Tuning a minibinder against an ArsR family transcriptional regulator

The starting design is a helical minibinder of 63 residues, modelled with its second helix lying against the target, an ArsR family transcriptional regulator.

Target: MPIEKVQAEHQRIKILIALKESPDYGANTSMLHDVLNIYALGCSSAQLKTLLNWLEENGYVENEKLSESTWVARITDTGMDVAEGRSTVPGIKRPDPRSSL

Starting design: MEHLTAKEIETAAEDLYREGEISPIQRLILLDVAAMPEPMRRRLARRFPRNLRRTVERYVRRQ

Backbone model:
């Protein structure tokens, strides 16, 4: 449980930074899945949806659910504050200032 | 891809992005990986999607 909580915190910050750096501040679930996999934070499609729903519930992203397999997430202003390190919140890892992602 | 130097990856990322061959997020991933120590760079490069890996390798071979 603590390890799973720590992994989710890393996954959430990585998602927010990827959205921040994406055109129009949004990305589809396929792109987000690729980003997480590259950084050894890969997860199932169901877990990615759980991460995105959590971020939306807390006001950090907005999800457009085009189909069961394809969502488009877009970062909010509040999510930008977290991604850029202006806010620190429970459940999301602080961004590393050395890294673009 | 694992054998490429940091400079080769960095140059490929900028040129491929300018040419429209990779997305903005793909550019950032390549730059981030290029900035890592060589052992970490090798490990993460193995996780790249095949098409991205082939695109970068083809660019470097042209140089």
């Amino acid at each position: 449980m603590p390890i799973e909580k720590v992994q989710a915190e890393h996954q959430r910050i990585k998602i927010l930074i990827a959205l921040k750096e994406s055109p129009d501040y949004g990305a589809n679930t396929s792109m987000l899945h690729d980003v997480l996999n590259i950084y050894a934070l890969g997860c199932s499609s169901a877990q990615l949806k759980t991460l995105l729903n959590w971020l939306e519930e807390n006001g950090y992203v907005e999800n457009e659910k085009l189909s069961e397999s394809t969502w488009v997430a877009r970062i909010t202003d509040t999510g930008m504050d977290v991604a850029e390190g202006r806010s620190t919140v429970p459940g999301i890892k602080r961004p590393d200032p050395r890294s673009s992602l | 891809m694992e054998h490429l130097t940091a400079k080769e990856i960095e140059t490929a990322a900028e040129d491929l992005y300018r040419e429209g061959e990779i997305s903005p997020i793909q550019r950032l991933i390549l730059l981030d990986v290029a900035a890592m120590p060589e052992p970490m760079r090798r490990r993460l490069a193995r996780r790249f999607p095949r098409n991205l890996r082939r695109t970068v390798e083809r660019y470097v071979r042209r140089q």

Along binder helix 2, P24 rests on target P23, I25 on target A18 and M31, L28 on target E21 and L101, and I29 on target V35 and I38, while D32 hydrogen-bonds to target Y39. Binder helix 3 contributes L44 and R47, and the loop after it sets F48 and P49 against target I38.

All structures and binding effects described here are computed, not measured. Each round makes a substitution in the parent, meaning the best binder design so far.

Is the F48A variant worth pursuing for binding? Result: No, it is predicted to bind far worse. The ring of binder F48 lies against target I38, and with only a methyl group in its place, the binder has no reliably modelled position. This loop site probably needs a side chain large enough to cover the hydrophobic isoleucine.

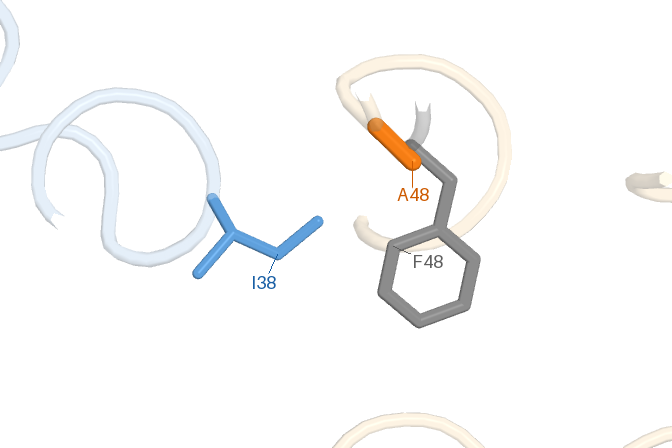
F48A beside target I38, with the old side chain in gray, the new one in orange and the target in blue. The close-ups each come from a single predicted structure, whose polar contacts are dashed; the discussion ignores those that don't recur across predictions.

Is binding gained or reduced with L28V? Result: Neither; predicted binding is about the same. Valine on helix 2 meets target E21 and L101 just as leucine does, so a shorter nonpolar side chain appears sufficient. The parent keeps L28.

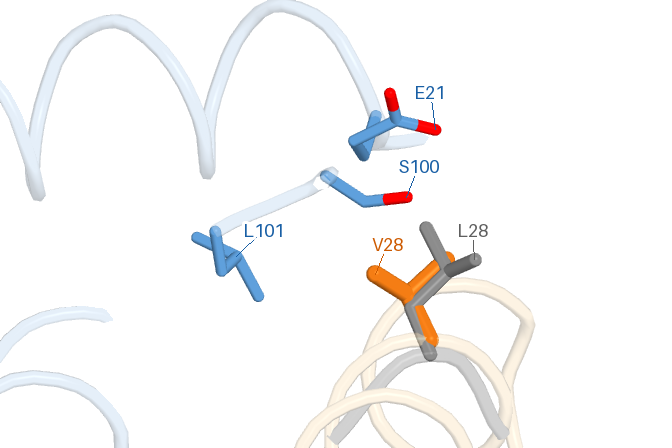
L28V with target E21, S100 and L101.

What is the net effect on binding when the parent takes on R47Y? Result: A large predicted loss. Binder R47 hydrogen-bonds to the backbone of target N37 and leans on target I38 and A40. The tyrosine variant cannot be placed with confidence, perhaps because a rigid ring fits poorly where the flexible arginine lies.

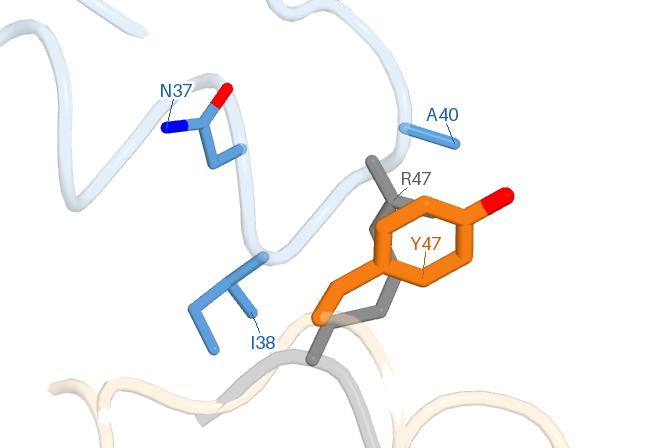
R47Y with target N37, I38 and A40.

Is the P24N variant an improvement over the parent for binding the target? Result: Yes, a large predicted improvement. Proline on helix 2 simply touches target P23, whereas asparagine hydrogen-bonds to both the side chain and the backbone of target E21. Supplying a hydrogen-bond donor, which proline lacks, plausibly explains the gain.

Elsewhere, binder I25 now reaches target E21, L28 reaches target S100 and I29 reaches target Y39, which binder L44 leaves. P24N is carried forward.

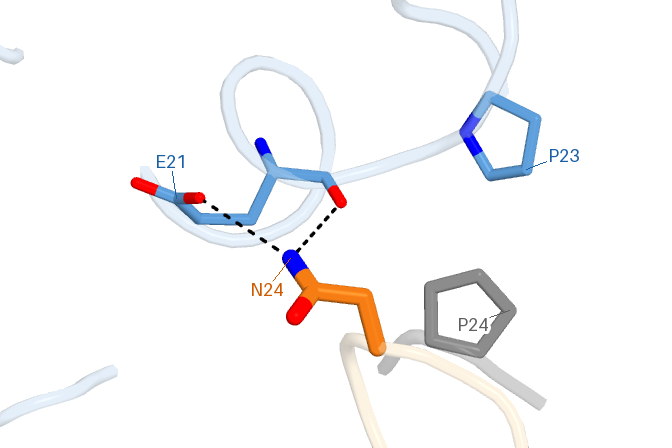
P24N with target E21 and P23.

Would I25L make the binder better? Result: Probably, yes; predicted binding improves. Leucine on helix 2 keeps the contacts with target A18, E21, M31 and L101, and its backbone forms a hydrogen bond with that of target E21. Moving the side-chain branch farther from the main chain may let the helix sit more comfortably.

Binder L44 also picks up target I38, although I29 loses target Y39 and R47 no longer rests on target I38 and A40. I25L joins the parent.

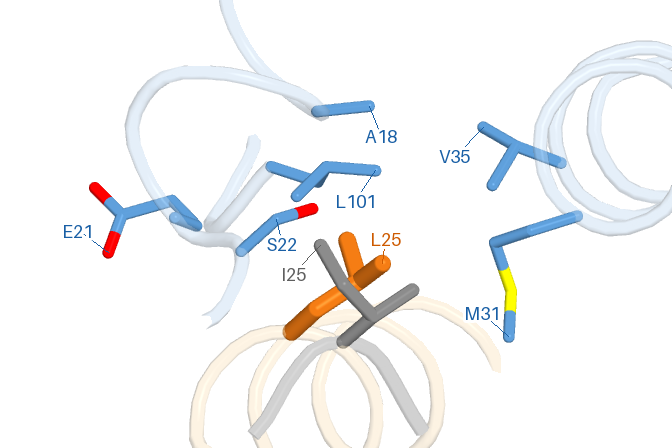
I25L with target A18, E21, S22, M31, V35 and L101.

Is the D32Y variant worth pursuing? Result: No, its computed binding is far worse. In this parent, binder D32 hydrogen-bonds to target Y39 and to the backbone of S100 and L101 at the target's tail. With tyrosine, no dependable arrangement emerges, suggesting that a bulky ring cannot replace the compact carboxylate in this polar network.

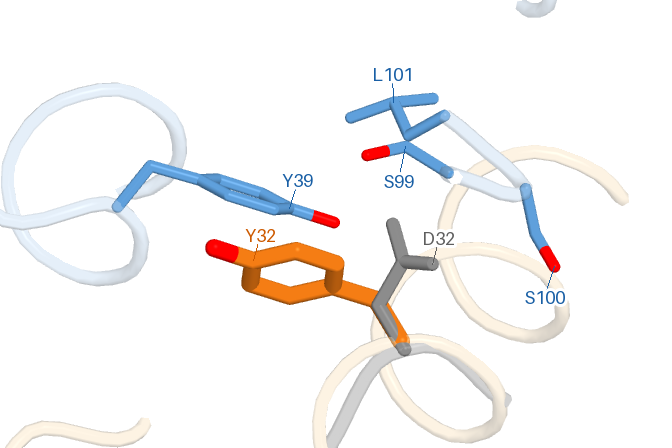
D32Y laid onto the parent's pose, with target Y39, S99, S100 and L101.

Is binding gained or reduced with A35S? Result: Greatly reduced, by prediction. Neither side chain at this helix 2 position keeps in touch with the target, so direct contacts do not explain the loss. Binder L25 loses its backbone bond to target E21, and binder L28 and D32 lose some contact with the target's tail, while binder I29 and R47 regain packing. Serine's weaker preference for helices may play a part.

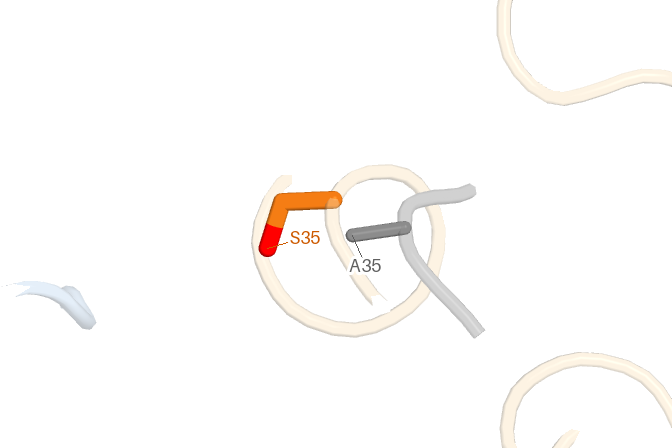
A35S, with no target residue close enough to draw.

What is the net effect of giving the parent K7R? Result: Essentially none is predicted. Lysine and arginine are both positive, and neither makes lasting contact with the target from this spot on helix 1. The parent keeps K7.

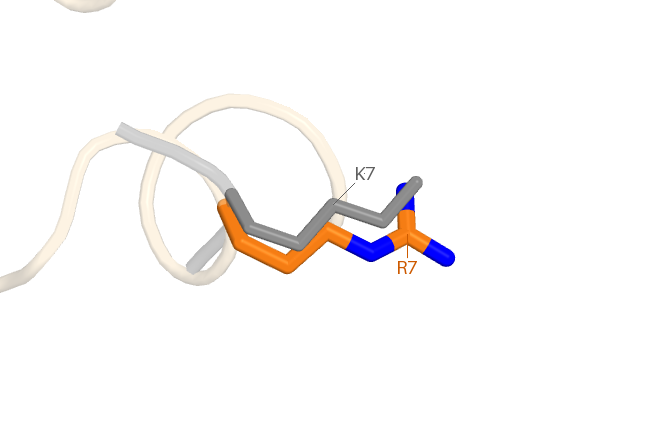
K7R, with no target residue near enough to show.

Is the L44A variant an improvement over the parent? Result: Yes, modelled binding improves. Leucine on helix 3 presses against target I38, which alanine only grazes. Meanwhile, binder I29 regains target Y39, R47 settles back on target I38, and D32 adds a hydrogen bond to target S100.

Removing bulk may let these neighbours fit better, outweighing the loss of binder L25's backbone bond to target E21 and of L28's contact with target L101. L44A is carried forward alongside P24N/I25L.

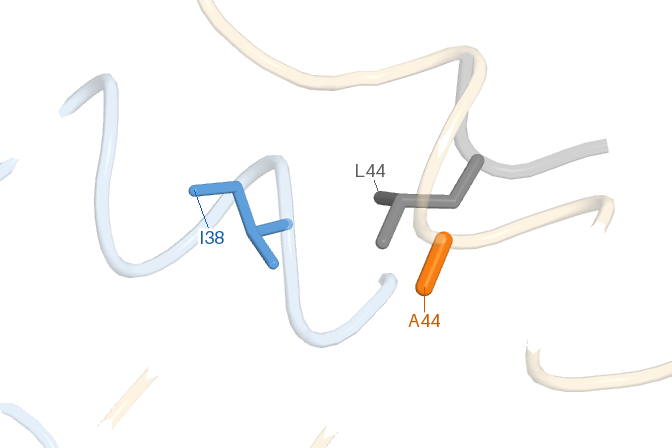
L44A with target I38.

Would D32R make the binder better? Result: Probably not; the prediction is far worse. Binder D32 hydrogen-bonds with target Y39, S100 and L101, and the arginine variant finds no convincing placement. Arginine is long, positive and a hydrogen-bond donor. Together with the tyrosine round, this suggests that the site needs a small acceptor.

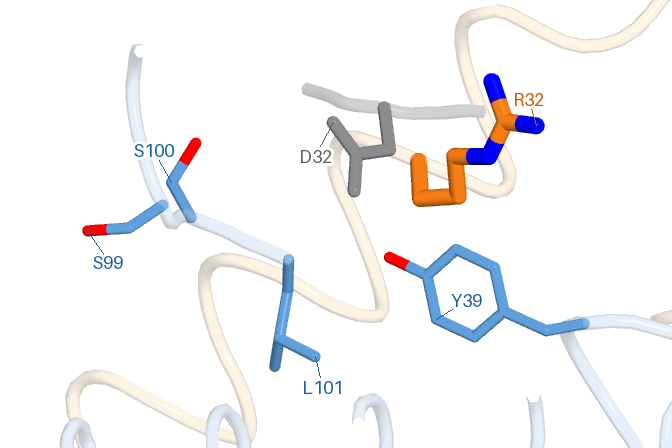
D32R with target Y39, S99, S100 and L101.

Is the R47T variant worth pursuing? Result: Not for binding, which is predicted to stay about level. Threonine touches target N37 and I38 but gives up arginine's hydrogen bonds to their backbone and its contact with target A40. Binder R43 appears to compensate, bonding to the backbone of target N37 and resting on A40. The parent keeps R47.

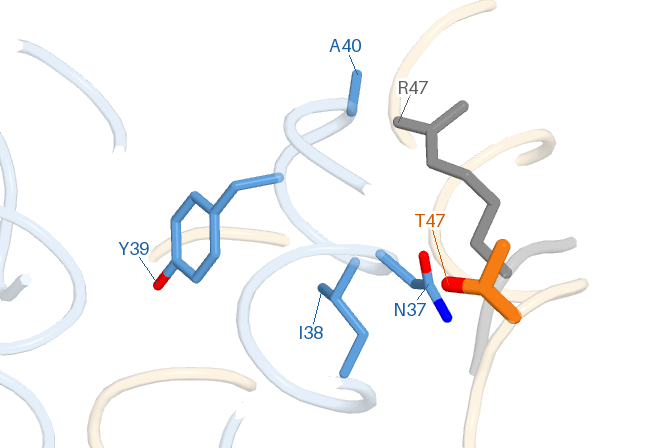
R47T with target N37, I38, Y39 and A40.

Is binding gained or reduced with N24W? Result: Reduced, according to the prediction. Tryptophan still hydrogen-bonds to target E21 and also lies against it, but binder L25 loses its own contact with that glutamate. The large ring may crowd its neighbour, so keeping a donor here is apparently not enough.

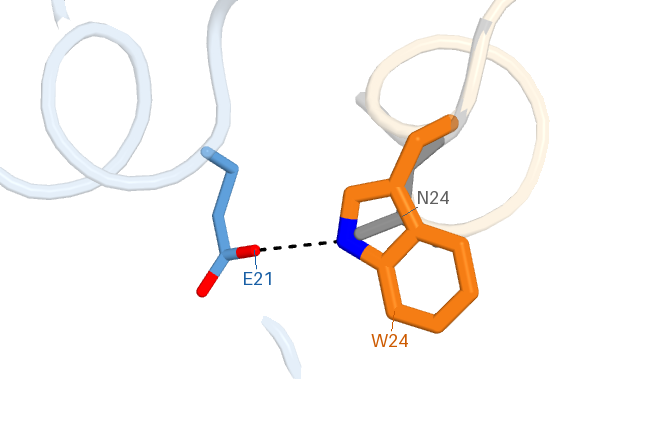
N24W with target E21.

What is the net effect on binding when the parent acquires E10A? Result: No appreciable change is expected. Neither glutamate nor alanine at this helix 1 position steadily engages the target, so the charge seems dispensable for the interface. The substitution is not kept.

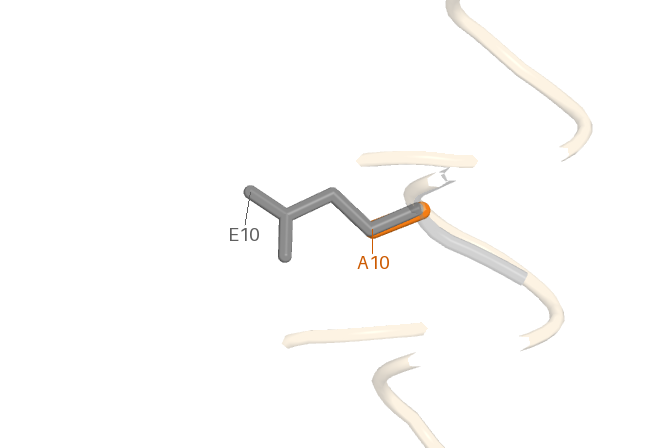
E10A, with no target residue within drawing range.

Is the V33W variant an improvement over the parent? Result: No, it is a predicted step backward. Valine on helix 2 just brushes target I38, and tryptophan, despite its size, forms no lasting target contact. Binder L28 regains target L101, but R47 stops resting on target I38, hinting that the added bulk disturbs the fit nearby.

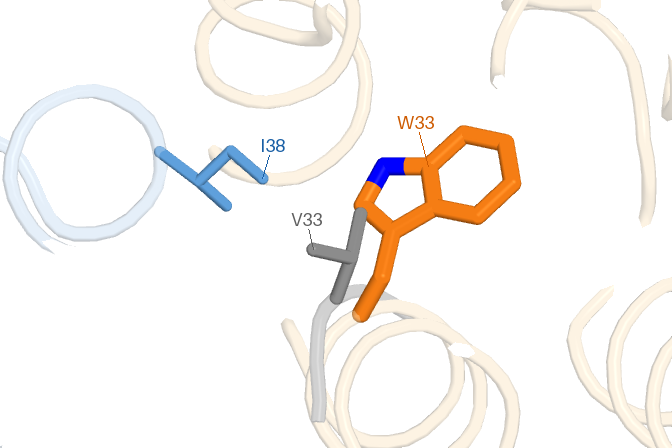
V33W with target I38.

Would L28D make the binder better? Result: Probably not; modelled binding is far worse. Binder L28 lies against target E21 and S100, and aspartate puts a negative charge close to that negative glutamate. Repulsion is the likely cause, since shortening to valine is tolerated in an earlier round. Binder D32 also loses part of its hold on the target's tail, and I29 parts from target Y39.

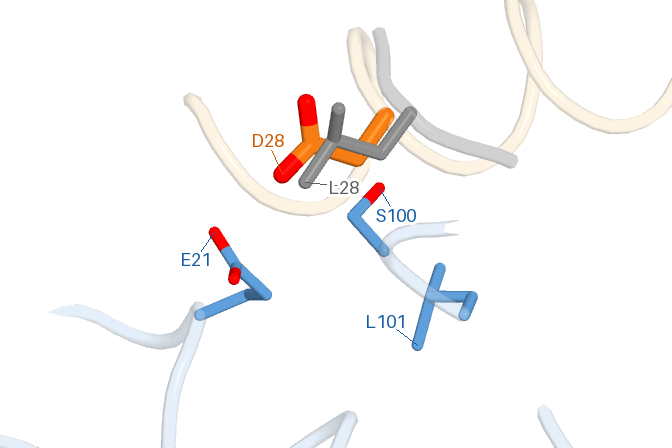
L28D with target E21, S100 and L101.

Is the I29Y variant worth pursuing for binding? Result: No, it is expected to bind far worse. From helix 2, binder I29 nestles among target I38, Y39 and L101, whereas the tyrosine variant yields no trustworthy complex. This hydrophobic patch may have too little room for a ring tipped with a hydroxyl.

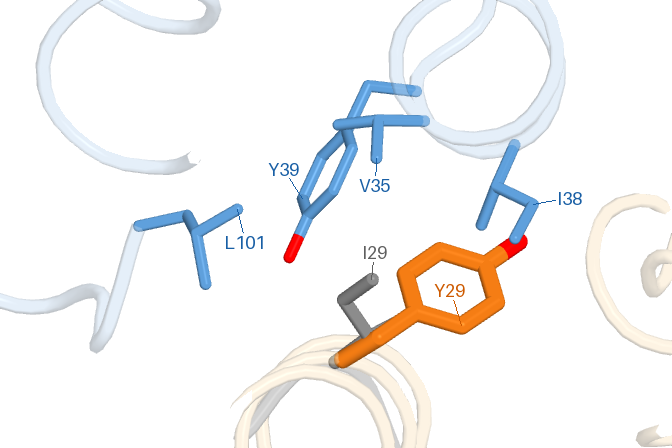
I29Y laid onto the parent's pose, with target V35, I38, Y39 and L101.

Is binding gained or reduced with F48Y? Result: Neither; the prediction hardly moves. Tyrosine covers target I38 as phenylalanine does. Set beside the alanine round, this suggests that the ring does the work and the hydroxyl is merely tolerated. The parent keeps F48.

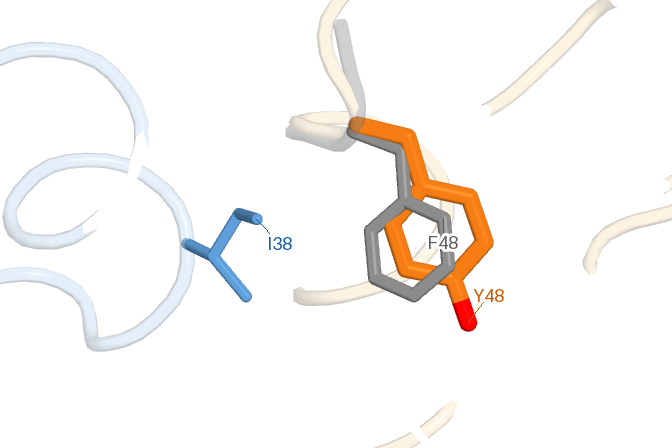
F48Y with target I38.

What is the net effect of altering the parent with R47I? Result: A net loss in predicted binding. Isoleucine touches only target N37, giving up arginine's hydrogen bonds and its contacts with target I38 and A40. Binder R43 steps in as it does with threonine, but threonine also stays against target I38. That contact, or threonine's polarity, may account for the difference.

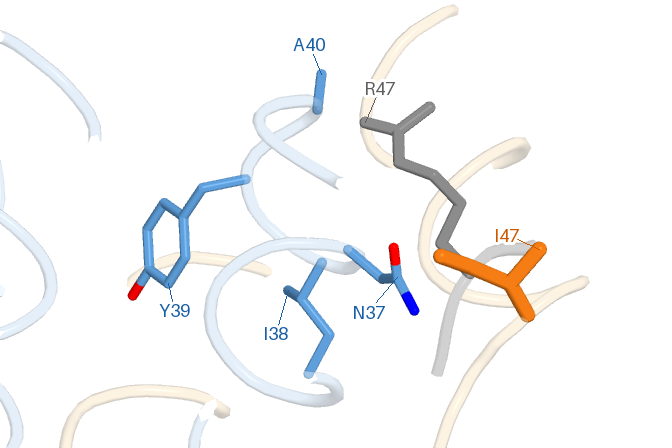
R47I with target N37, I38, Y39 and A40.

Is the L25F variant an improvement over the parent? Result: No, it is predicted to be a large step backward. Phenylalanine keeps leucine's contacts with target A18, E21, M31 and L101 and adds target V35. However, binder N24 loses its hydrogen bond to target E21, and I29 loses target Y39. The ring may wedge helix 2 out of position, so extra contact at one site can be costly elsewhere.

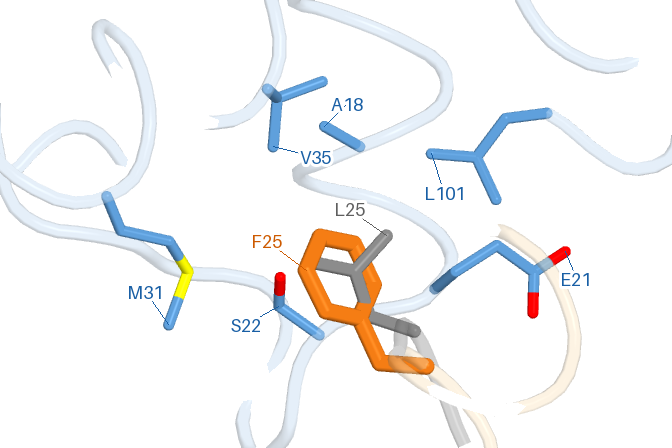
L25F with target A18, E21, S22, M31, V35 and L101.

The best design overall is P24N/I25L/L44A. Its interface is modelled with confidence, and it is predicted to bind far better than the starting design.

Final design: MEHLTAKEIETAAEDLYREGEISNLQRLILLDVAAMPEPMRRRAARRFPRNLRRTVERYVRRQ

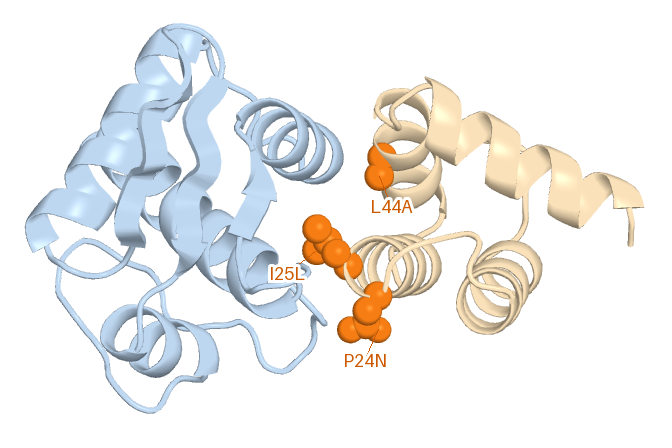
The whole final complex, with the target in pale blue, the binder in pale orange and the side chains of P24N/I25L/L44A as orange spheres.

Against this target, the predictions favor a binder whose helix 2 presents moderately sized nonpolar side chains between compact polar anchors. At one end, asparagine at binder position 24 donates a hydrogen bond to target E21. At the other, aspartate at 32 ties together target Y39 and the target's tail. Between them, the preferred residues are leucine at 25 against target A18 and M31, leucine or valine at 28 beside target E21, and isoleucine at 29 against target I38, Y39 and L101.

Around target I38, the predictions favor an aromatic ring at binder position 48 and a small alanine at 44. Position 47 does well with arginine, which reaches the target's backbone, or with threonine, apparently helped by binder R43. The substitutions tried on helix 1 make little computed difference.

The binder choices to avoid, on these predictions, are aromatic bulk at 24, 25, 29, 32 or 33, tyrosine or isoleucine at 47, and alanine at 48. The same goes for a negative charge at 28, arginine at 32, and serine in place of alanine at 35, even though that position has no lasting contact with the target.